Scientist: The target is a DUF4174 domain-containing protein from Rhodobacterales: MSEFQWLKRPVVVFANSPADPRYVEQMQLINERLDVLADRDVVVITDTDPGARSAIRQKLRARDFMIVLISKEGTVVLRKPFPWDVRELSRSIDKLPLRQQEIRDRRDVLRR

The starting antibody Fv, numbered sequentially along each chain, is: VH: EVQLQQSGPELVQPGASVKISCKTSGYTSTSFEIHWVKQSHGKSLEWIGGIYIGMAFTSYKQSFKDKATLTVDKSSSTAYMELNSLTSEDSAVYYCATRDGDYWGQGTLVTVSA VL: DILLTQSPAILSVSPGERVSFSCRASQSVENFIHWFQQRINGSPRLLIEYATLLDSGIPSRFSGSGSGTDFTLTINSVESEDIADYYCQQDDDYTYTFGSGTKLEIK

Co-folded model of the target and the binder:
């Protein structure tokens, strides 16, 4: 996790099994628009094994299906127990102050 | 843009049931959730439960599990809440809201006459 | 269940004053606290999510702070349109809990 601080925005998807229908739906939603997430420096992390008791699962208090978005500063900025589509993930990212600065910097280069 | 339009006010007798609708429009995602919130006159907001429209998964506050039933009609993008066995304590305004709280319906007044 | 206690129940201020709303959780909720405004006869409106993040379209005079158990919503300079009830909400326990609310009034 600390390896991503100031570089990436982790999207962490928790489930109690890779067969959880919410997990399957969430991964389908993510895989449909990976380009949108990549543009926002998102890295997708999955954890479908509660028995491993990973440090990230304990830190984020995931006990069932959960999607979590973490800012580049390392704070939780979205945590939901149902799937969250990429449009809504992007909206959550785009209101972040650092993201707004990135957008302004990109516009100064006049990209289209 | 996104709008949640709720069905109109209901005046009902004790012991009856009522079904409130929440029609979503302007929402381009095929997967979203609707939450239901109760507000009795002069009181705080109370979460009842939520339904994920994509796959009809539900979650309820324990105190509402035997009172409320959440359903969805995916083809019309309409969520429903049915309240059963009504008593005067169920008289309230009921709201539907999107999964992040950005959009709320206008509220549906339910009055249970004594 | 996590209990959210808001104090005081009523805040009376003059326009232009700074006002702060308190929300205390019965156990740590990290930063999983959100703030809502409800004007008279209106639906609730999201102001702040995750303790500090201002929602789109919300005036910059609103701010949020805190973590763990103690959270604060602040209006830097109150305007007449800010007269409303203010609620905190948490979602840490896979359910949602609202606080009791604080009413903002003009003196």
């Amino acid at each position: 996790m600390s390896e991503f601080q100031w570089l990436k925005r982790p999207v962490v998807v928790f489930a109690n099994s890779p067969a959880d229908p919410r997990y399957v739906e969430q991964m389908q939603l993510i895989n449909e628009r990976l380009d949108v997430l990549a543009d926002r420096d998102v890295v997708v992390i999955t954890d479908t094994d509660p028995g491993a008791r990973s440090a990230i699962r304990q830190k984020l208090r995931a006990r069932d299906f959960m999607i979590v978005l973490i800012s580049k500063e390392g704070t939780v900025v979205l945590r939901k127990p149902f799937p969250w589509d990429v449009r809504e993930l992007s909206r959550s990212i785009d209101k972040l102050p650092l993201r707004q600065q990135e957008i302004r910097d990109r516009r100064d280069v006049l990209r289209r | 843009e996104v709008q949640l339009q709720q069905s109109g006010p209901e005046l009902v007798q004790p012991g009856a049931s009522v079904k409130i609708s929440c029609k979503t429009s302007g929402y381009t995602s095929t997967s979203f959730e609707i939450h239901w919130v109760k507000q009795s006159h002069g009181k705080s907001l109370e979460w009842i439960g939520g339904i994920y429209i994509g796959m009809a998964f539900t979650s309820y506050k324990q105190s509402f599990k035997d009172k409320a039933t959440l359903t969805v009609d995916k083809s019309s993008s309409t969520a429903y809440m049915e309240l059963n066995s009504l008593t005067s304590e169920d008289s309230a305004v009921y709201y539907c809201a999107t999964r992040d709280g950005d959009y709320w319906g206008q509220g549906t007044l339910v009055t249970v006459s004594a | 269940d996590i209990l959210l206690t808001q104090s005081p129940a009523i805040l009376s201020v003059s326009p232009g004053e700074r006002v702060s709303f308190s929300c205390r959780a019965s156990q740590s909720v990290e930063n999983f606290i959100h703030w809502f405004q409800q004007r008279i006869n209106g639906s609730p409106r999201l102001l702040i999510e995750y303790a500090t993040l201002l929602d789109s379209g919300i005036p910059s005079r609103f701010s949020g702070s805190g973590s763990g158990t103690d959270f604060t919503l602040t209006i830097n300079s109150v305007e007449s349109e800010d007269i409303a009830d203010y609620y905190c909400q948490q979602d840490d326990d896979y359910t949602y809990t609202f606080g009791s609310g604080t009413k903002l009034e003009i003196k």

Colleague: Every structure and binding effect we discuss is computed, not measured.

Scientist: Heavy-chain Met55 in CDR-H2 rests against target Pro21 and Glu25. True or false: M55L would boost predicted affinity.

Colleague: False; it stays about level, so the starting design remains our template. Leucine touches Pro21 and Arg22, and one medium-sized hydrophobe apparently serves as well as another.

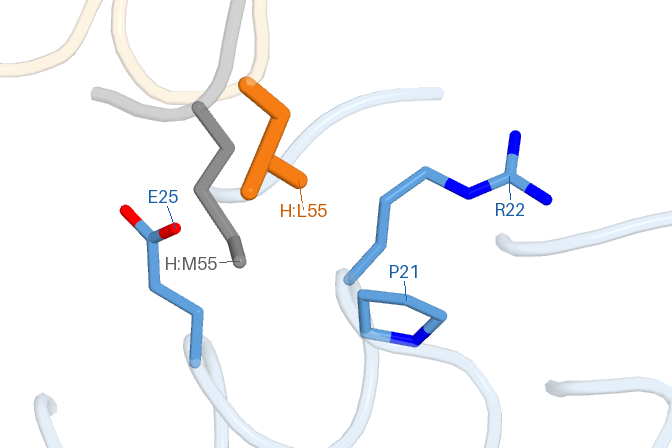
Heavy-chain M55L near Pro21, Arg22 and Glu25, with the old side chain gray, the new one orange and target residues blue. The close-ups each come from a single predicted structure, whose polar contacts are dashed; the text counts only contacts that most of the models share.

Scientist: Heavy-chain Thr28 in CDR-H1 hydrogen-bonds to target Arg87. Light-chain Tyr94 in CDR-L3 bonds to the backbone of target Arg63 and Asp64 and touches Met66 and Pro81. What would you expect from T28W plus Y94W?

Colleague: Probably no change in binding. The pose shifts, Trp28 finds no steady partner, and Trp94 lies against target Pro81 and Phe82. Gains and losses may cancel.

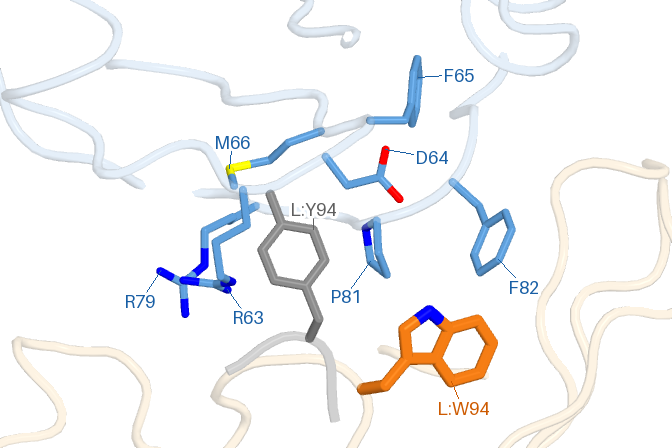
Light-chain Y94W near target Arg63, Asp64, Met66, Pro81 and Phe82.

Scientist: Heavy-chain Phe32 in CDR-H1 has no steady contact, while light-chain Asp91 in CDR-L3 bonds through its backbone to target Arg79. Is F32Y with D91E a stronger or weaker candidate?

Colleague: Stronger, by prediction, and it becomes the template. Tyr32 still has no steady contact. Glu91 keeps the backbone bond and adds a salt bridge to target Lys80. Its longer reach may explain the gain, though neither mutation is tested alone.

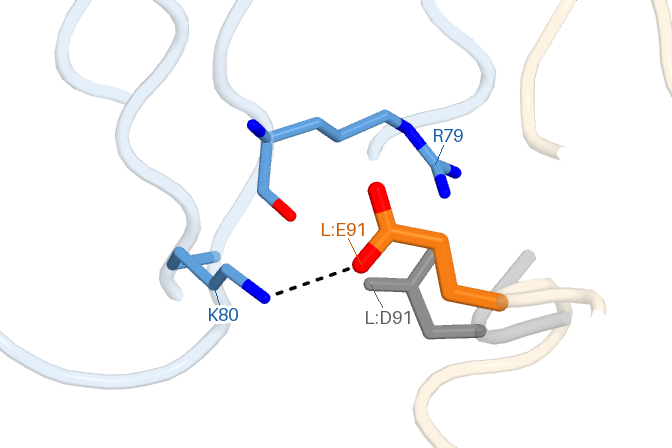
Light-chain D91E beside target Arg79 and Lys80.

Scientist: Heavy-chain Gly50 in CDR-H2 only grazes target Phe82. Claim: G50D binds better than the template. Agree?

Colleague: Disagree; it is modelled as about equal. Asp50 meets Phe82, but a carboxylate offers an aromatic ring little, and hydrogen bonds to target Trp84 and Ser92 disappear elsewhere.

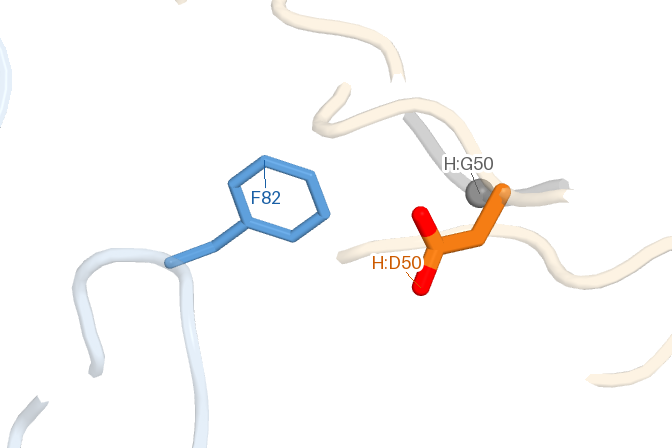
Heavy-chain G50D beside target Phe82.

Scientist: Light-chain Asp93 in CDR-L3 forms a salt bridge with target Arg63. Assume D93L is introduced. Is binding predicted to drop?

Colleague: No, it is predicted to rise, and we carry this mutation forward. Leucine settles against target Met66, Arg79, Lys80 and Pro81. Methionine, proline and the carbon stems of the basic residues offer a nonpolar surface, and covering it probably outweighs the lost salt bridge.

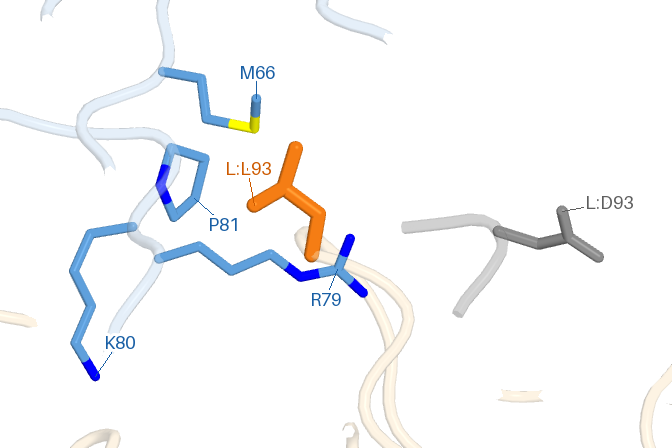
Light-chain D93L among target Met66, Arg79, Lys80 and Pro81, with the old binder laid onto the new pose.

Scientist: Light-chain Ser56 in CDR-L2 brushes target Lys95. Should S56N, together with L93F at that four-residue patch, bind worse than the template?

Colleague: Yes, the prediction is worse. Asn56 leans on Lys95, but Phe93 retains only Met66 of leucine's four partners. The rigid ring may fit poorly, although the two effects aren't separated.

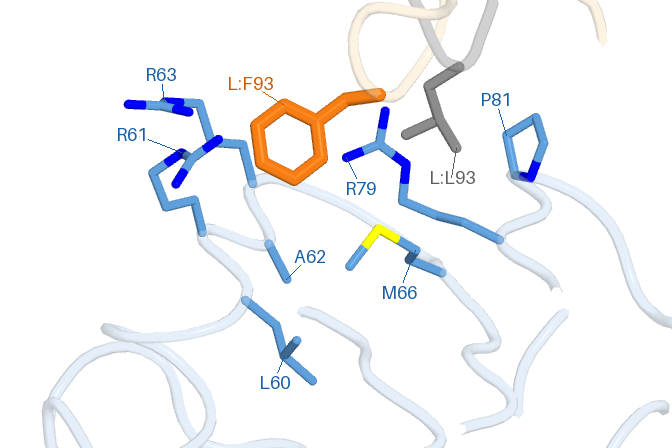
Light-chain L93F near target Met66, Arg79 and Pro81.

Scientist: Heavy-chain Arg99 in CDR-H3 touches target Pro81 and Lys80, despite sharing the lysine's charge. Light-chain Asp92 in CDR-L3 skims target Arg79. True or false: R99E with D92E would boost affinity.

Colleague: False; predicted affinity falls sharply. Glu92 still hardly meets Arg79. Glu99 lies against target Trp84 but near Glu88, so it may swap one repulsion for another. Light-chain Glu91 and Leu93 also lose some packing.

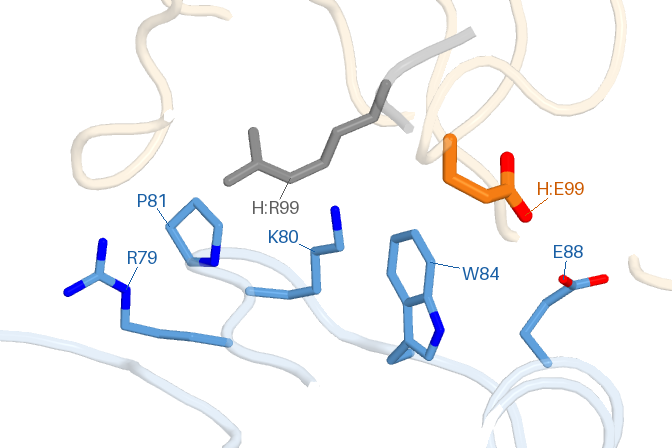
Heavy-chain R99E near target Lys80, Pro81, Trp84 and Glu88.

Scientist: Light-chain Leu53 in CDR-L2 contacts target Val77 and Leu96, and Leu93 still covers the Met66 patch. What should L53M plus L93G do to binding?

Colleague: The models say weaken it. Met53 keeps both partners, whereas Gly93 scarcely reaches its patch. Losing leucine's side chain is the likelier cause.

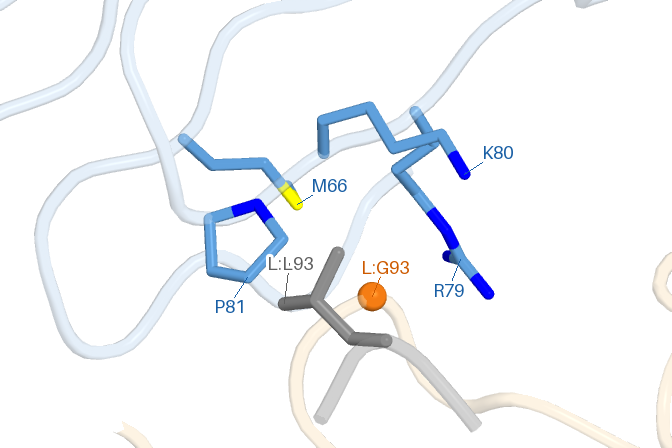
Light-chain L93G near target Met66, Arg79, Lys80 and Pro81.

Scientist: Light-chain Glu30 in CDR-L1 pairs with target Arg61. Would E30Y be a stronger or weaker candidate?

Colleague: Weaker, the prediction suggests. Tyrosine lies against target Lys59 and Val76, but the salt bridge goes, as does the contact between light-chain Leu93 and target Lys80. The new packing evidently doesn't compensate.

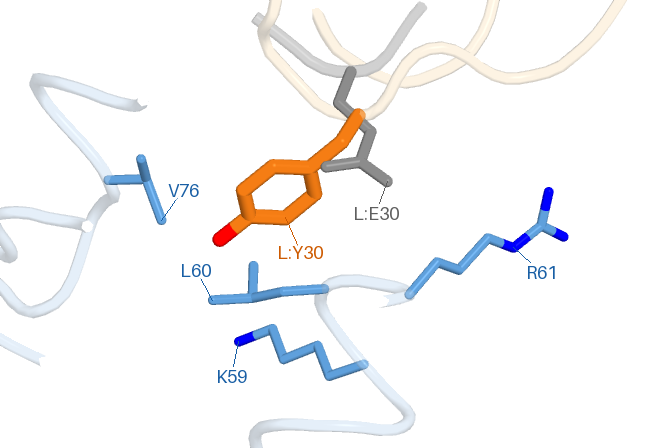
Light-chain E30Y near target Lys59, Arg61 and Val76.

Scientist: Heavy-chain Arg99 still sits against target Lys80 and Pro81, and light-chain Tyr96 in CDR-L3 has no steady contact. Claim: R99N with Y96R binds better. Agree?

Colleague: Agree, it is predicted to bind better and is our new template. Asn99 rests against target Trp84 and hydrogen-bonds to Glu88, while CDR-H1 gains bonds to Asp85 and Glu88. A neutral amide plausibly suits a spot between opposite charges. Arg96, however, brings its own positive charge near Lys80, so relief of repulsion can't be the whole story, and neither mutation earns sole credit.

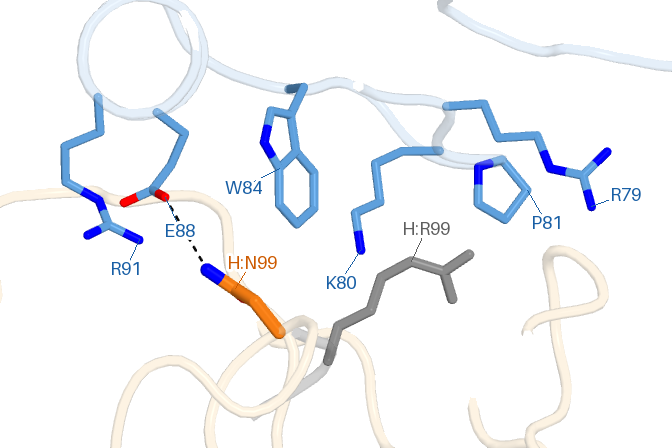
Heavy-chain R99N near target Lys80, Pro81, Trp84 and Glu88.

Scientist: Heavy-chain Thr30 in CDR-H1 bonds to target Asp85 through both backbone and side chain. With T30S, is binding predicted to drop?

Colleague: No, it is predicted to stay level. Serine preserves both bonds, so threonine's methyl group seems dispensable.

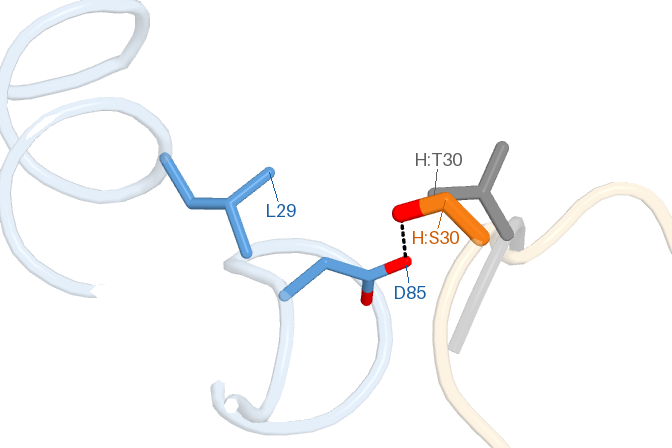
Heavy-chain T30S near target Leu29 and Asp85.

Scientist: Heavy-chain Tyr52 in CDR-H2 lies along target Phe82, Pro83 and Trp84, bonding to Pro83's backbone. Heavy-chain Asp102 in CDR-H3 bridges to target Arg91 and Lys95 but sits near Glu88. Should Y52F with D102Q bind worse?

Colleague: No, it is expected to bind about the same. Phe52 contacts Pro81 and Phe82 without the hydrogen bond, and Gln102 only brushes Lys95. Perhaps the ring suffices at 52, while lost repulsion offsets lost salt bridges at 102.

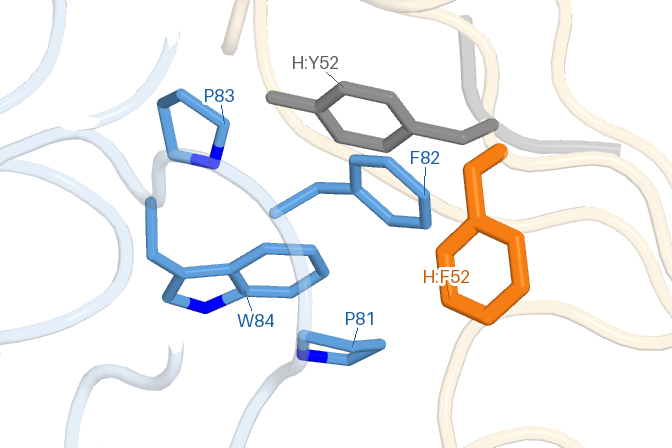
Heavy-chain Y52F beside target Pro81, Phe82, Pro83 and Trp84.

Scientist: Heavy-chain Tyr27 in CDR-H1 hydrogen-bonds to target Glu88, and light-chain Asn31 in CDR-L1 to the backbone of target Val76. True or false: Y27H with N31Y would boost affinity.

Colleague: False; computed affinity goes down. His27 hardly reaches Glu88. Tyr31 keeps the backbone bond and adds contact with target Thr75 and Val76. The lost Glu88 bond or the added bulk could be responsible, but the contacts don't settle it.

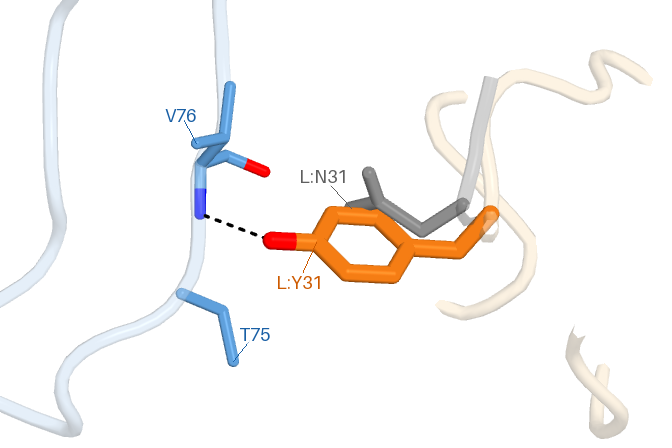
Light-chain N31Y beside target Thr75 and Val76.

Scientist: Heavy-chain Tyr103 in CDR-H3 grazes target Arg91, and Tyr52 still lines Phe82 through Trp84. What would you expect from Y52G plus Y103H?

Colleague: Weaker predicted binding. Neither new residue holds a steady contact, and CDR-H1 loses two bonds to target Asp85. Removing the ring at 52 probably matters more, since Tyr103 has so little contact to lose.

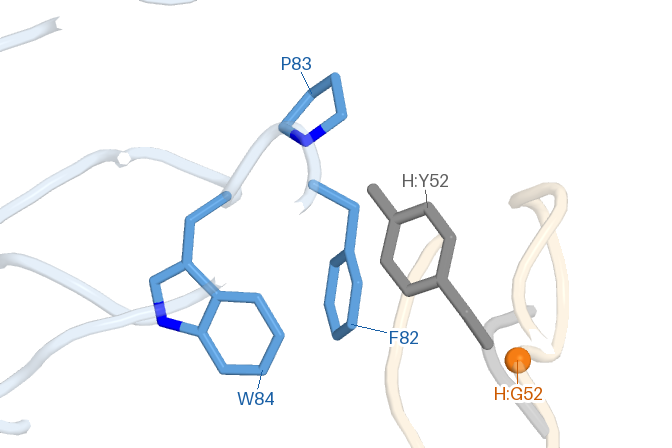
Heavy-chain Y52G near target Phe82, Pro83 and Trp84.

Scientist: Heavy-chain Ser29 in CDR-H1 touches and hydrogen-bonds to target Glu88, and light-chain Asn31 bonds to target Val76. Is S29Y with N31W stronger or weaker?

Colleague: Weaker, as modelled. Tyr29 lies against target Arg87 and Glu88 without the bond, and two neighboring bonds to Asp85 go. Trp31 keeps its bond and leans on Val76. Both mutants with an aromatic at light-chain 31 fare worse, though each carries another mutation.

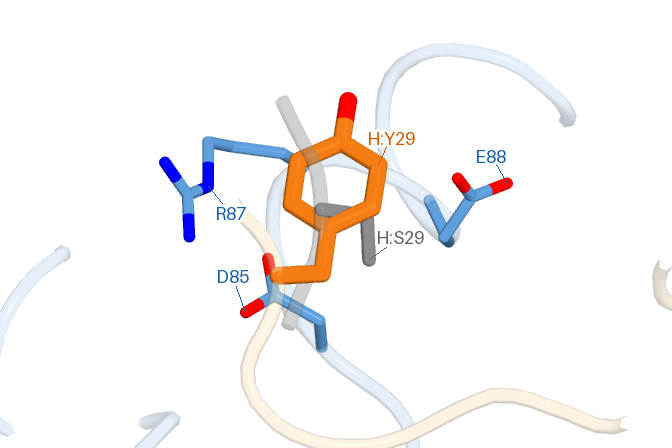
Heavy-chain S29Y near target Asp85, Arg87 and Glu88.

Scientist: Now heavy-chain Y52S alone, replacing the ring along target Phe82, Pro83 and Trp84. Claim: it binds better than the template. Agree?

Colleague: Disagree; it is predicted to bind worse. Serine retains only Phe82. With glycine also faring worse and phenylalanine tolerated in their paired mutants, this suggests the ring matters more than the hydroxyl.

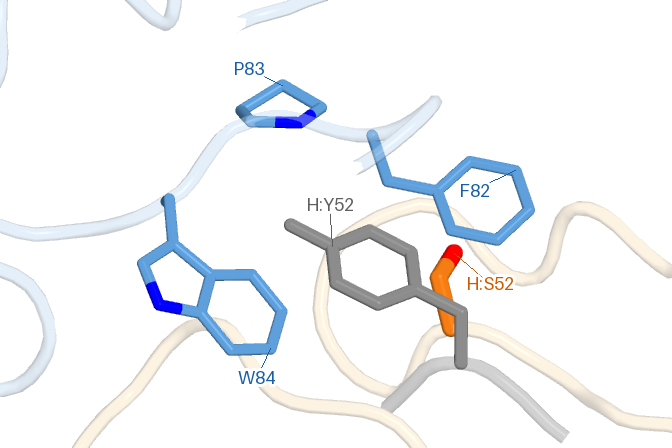
Heavy-chain Y52S near target Phe82, Pro83 and Trp84.

Scientist: In CDR-H3, heavy-chain Asp100 forms a salt bridge with target Lys80, and Tyr103 skims target Arg91. Assume D100N and Y103F are introduced. Is binding predicted to drop?

Colleague: No, the prediction stays level. Asn100 hydrogen-bonds to Lys80, which apparently does about as well, and Phe103 remains peripheral.

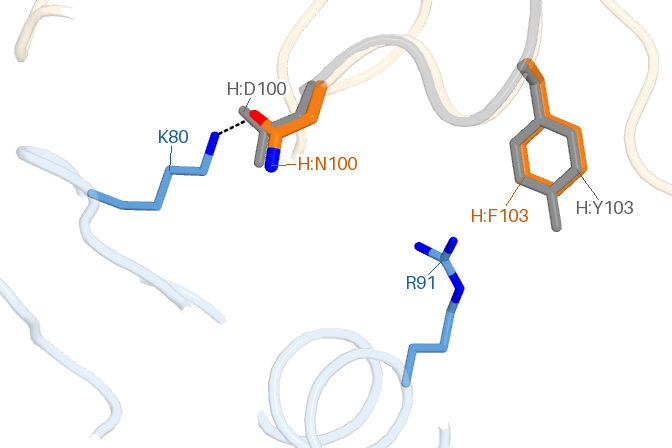
Heavy-chain D100N and Y103F near target Lys80 and Arg91.

Scientist: Heavy-chain Tyr27 and Ser29 both hydrogen-bond to target Glu88. Should Y27Q with S29F bind worse than the template?

Colleague: No, it is modelled as about the same. Gln27 just brushes target Arg87, and Phe29 has no steady contact. Both bonds thus look dispensable, which casts more suspicion on the light-chain 31 aromatics in the earlier pairs.

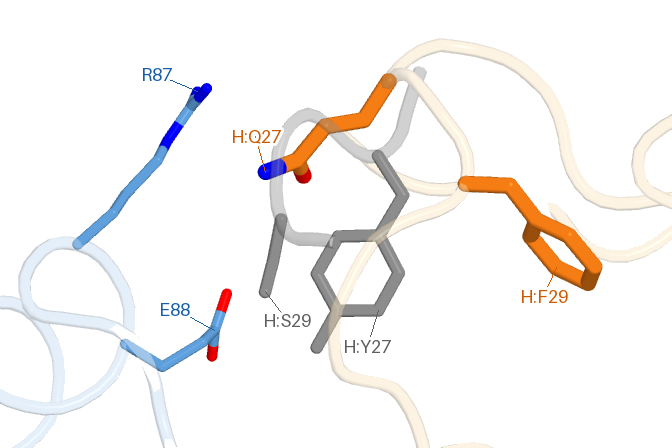
Heavy-chain Y27Q and S29F near target Arg87 and Glu88, with the old binder laid onto the new pose.

Scientist: Which design comes out best?

Colleague: The template carrying heavy-chain F32Y and R99N and light-chain D91E, D93L and Y96R. It is predicted to bind far better than the start, with a confidently modelled interface: VH: EVQLQQSGPELVQPGASVKISCKTSGYTSTSYEIHWVKQSHGKSLEWIGGIYIGMAFTSYKQSFKDKATLTVDKSSSTAYMELNSLTSEDSAVYYCATNDGDYWGQGTLVTVSA VL: DILLTQSPAILSVSPGERVSFSCRASQSVENFIHWFQQRINGSPRLLIEYATLLDSGIPSRFSGSGSGTDFTLTINSVESEDIADYYCQQEDLYTRTFGSGTKLEIK

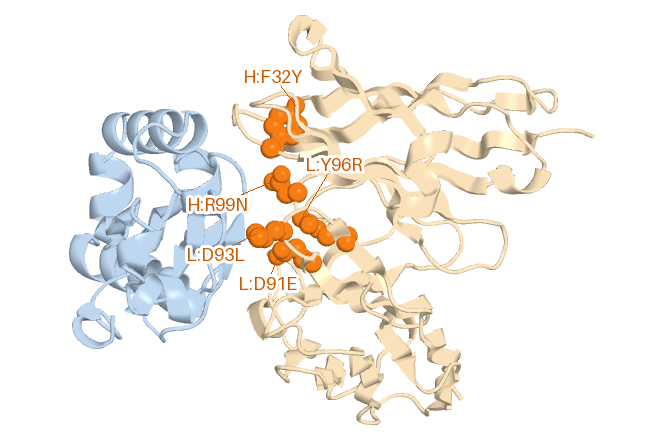
The final complex, with the target pale blue, the binder pale orange and side chains that differ from the start as orange spheres.

Scientist: What does this target want from a binder?

Colleague: The predictions favor covering the target's stretch from Val76 to Asp85. The clearest preferences are leucine at light-chain 93, against Met66 and Arg79 through Pro81, and an aromatic at heavy-chain 52, against Phe82. Light-chain Phe32, Tyr50 and Leu53 cover the strand around Val77.

Around that core, they favor acidic partners for the target's basic residues: light-chain Glu91 near Arg79 and Lys80, heavy-chain Glu33 at Lys80, and light-chain Glu49 and Asp55 at Lys95. Heavy-chain 30 suits a small hydroxyl facing Asp85. Heavy-chain 99 does best as neutral asparagine beside Trp84 and Glu88, seen only alongside light-chain Arg96.

They disfavor shrinking heavy-chain 52 or replacing light-chain Glu30 with tyrosine. On the weaker evidence of paired mutations, they also argue against glycine or phenylalanine at light-chain 93, large aromatics at light-chain 31, and glutamate at heavy-chain 99, close to the target's Glu88.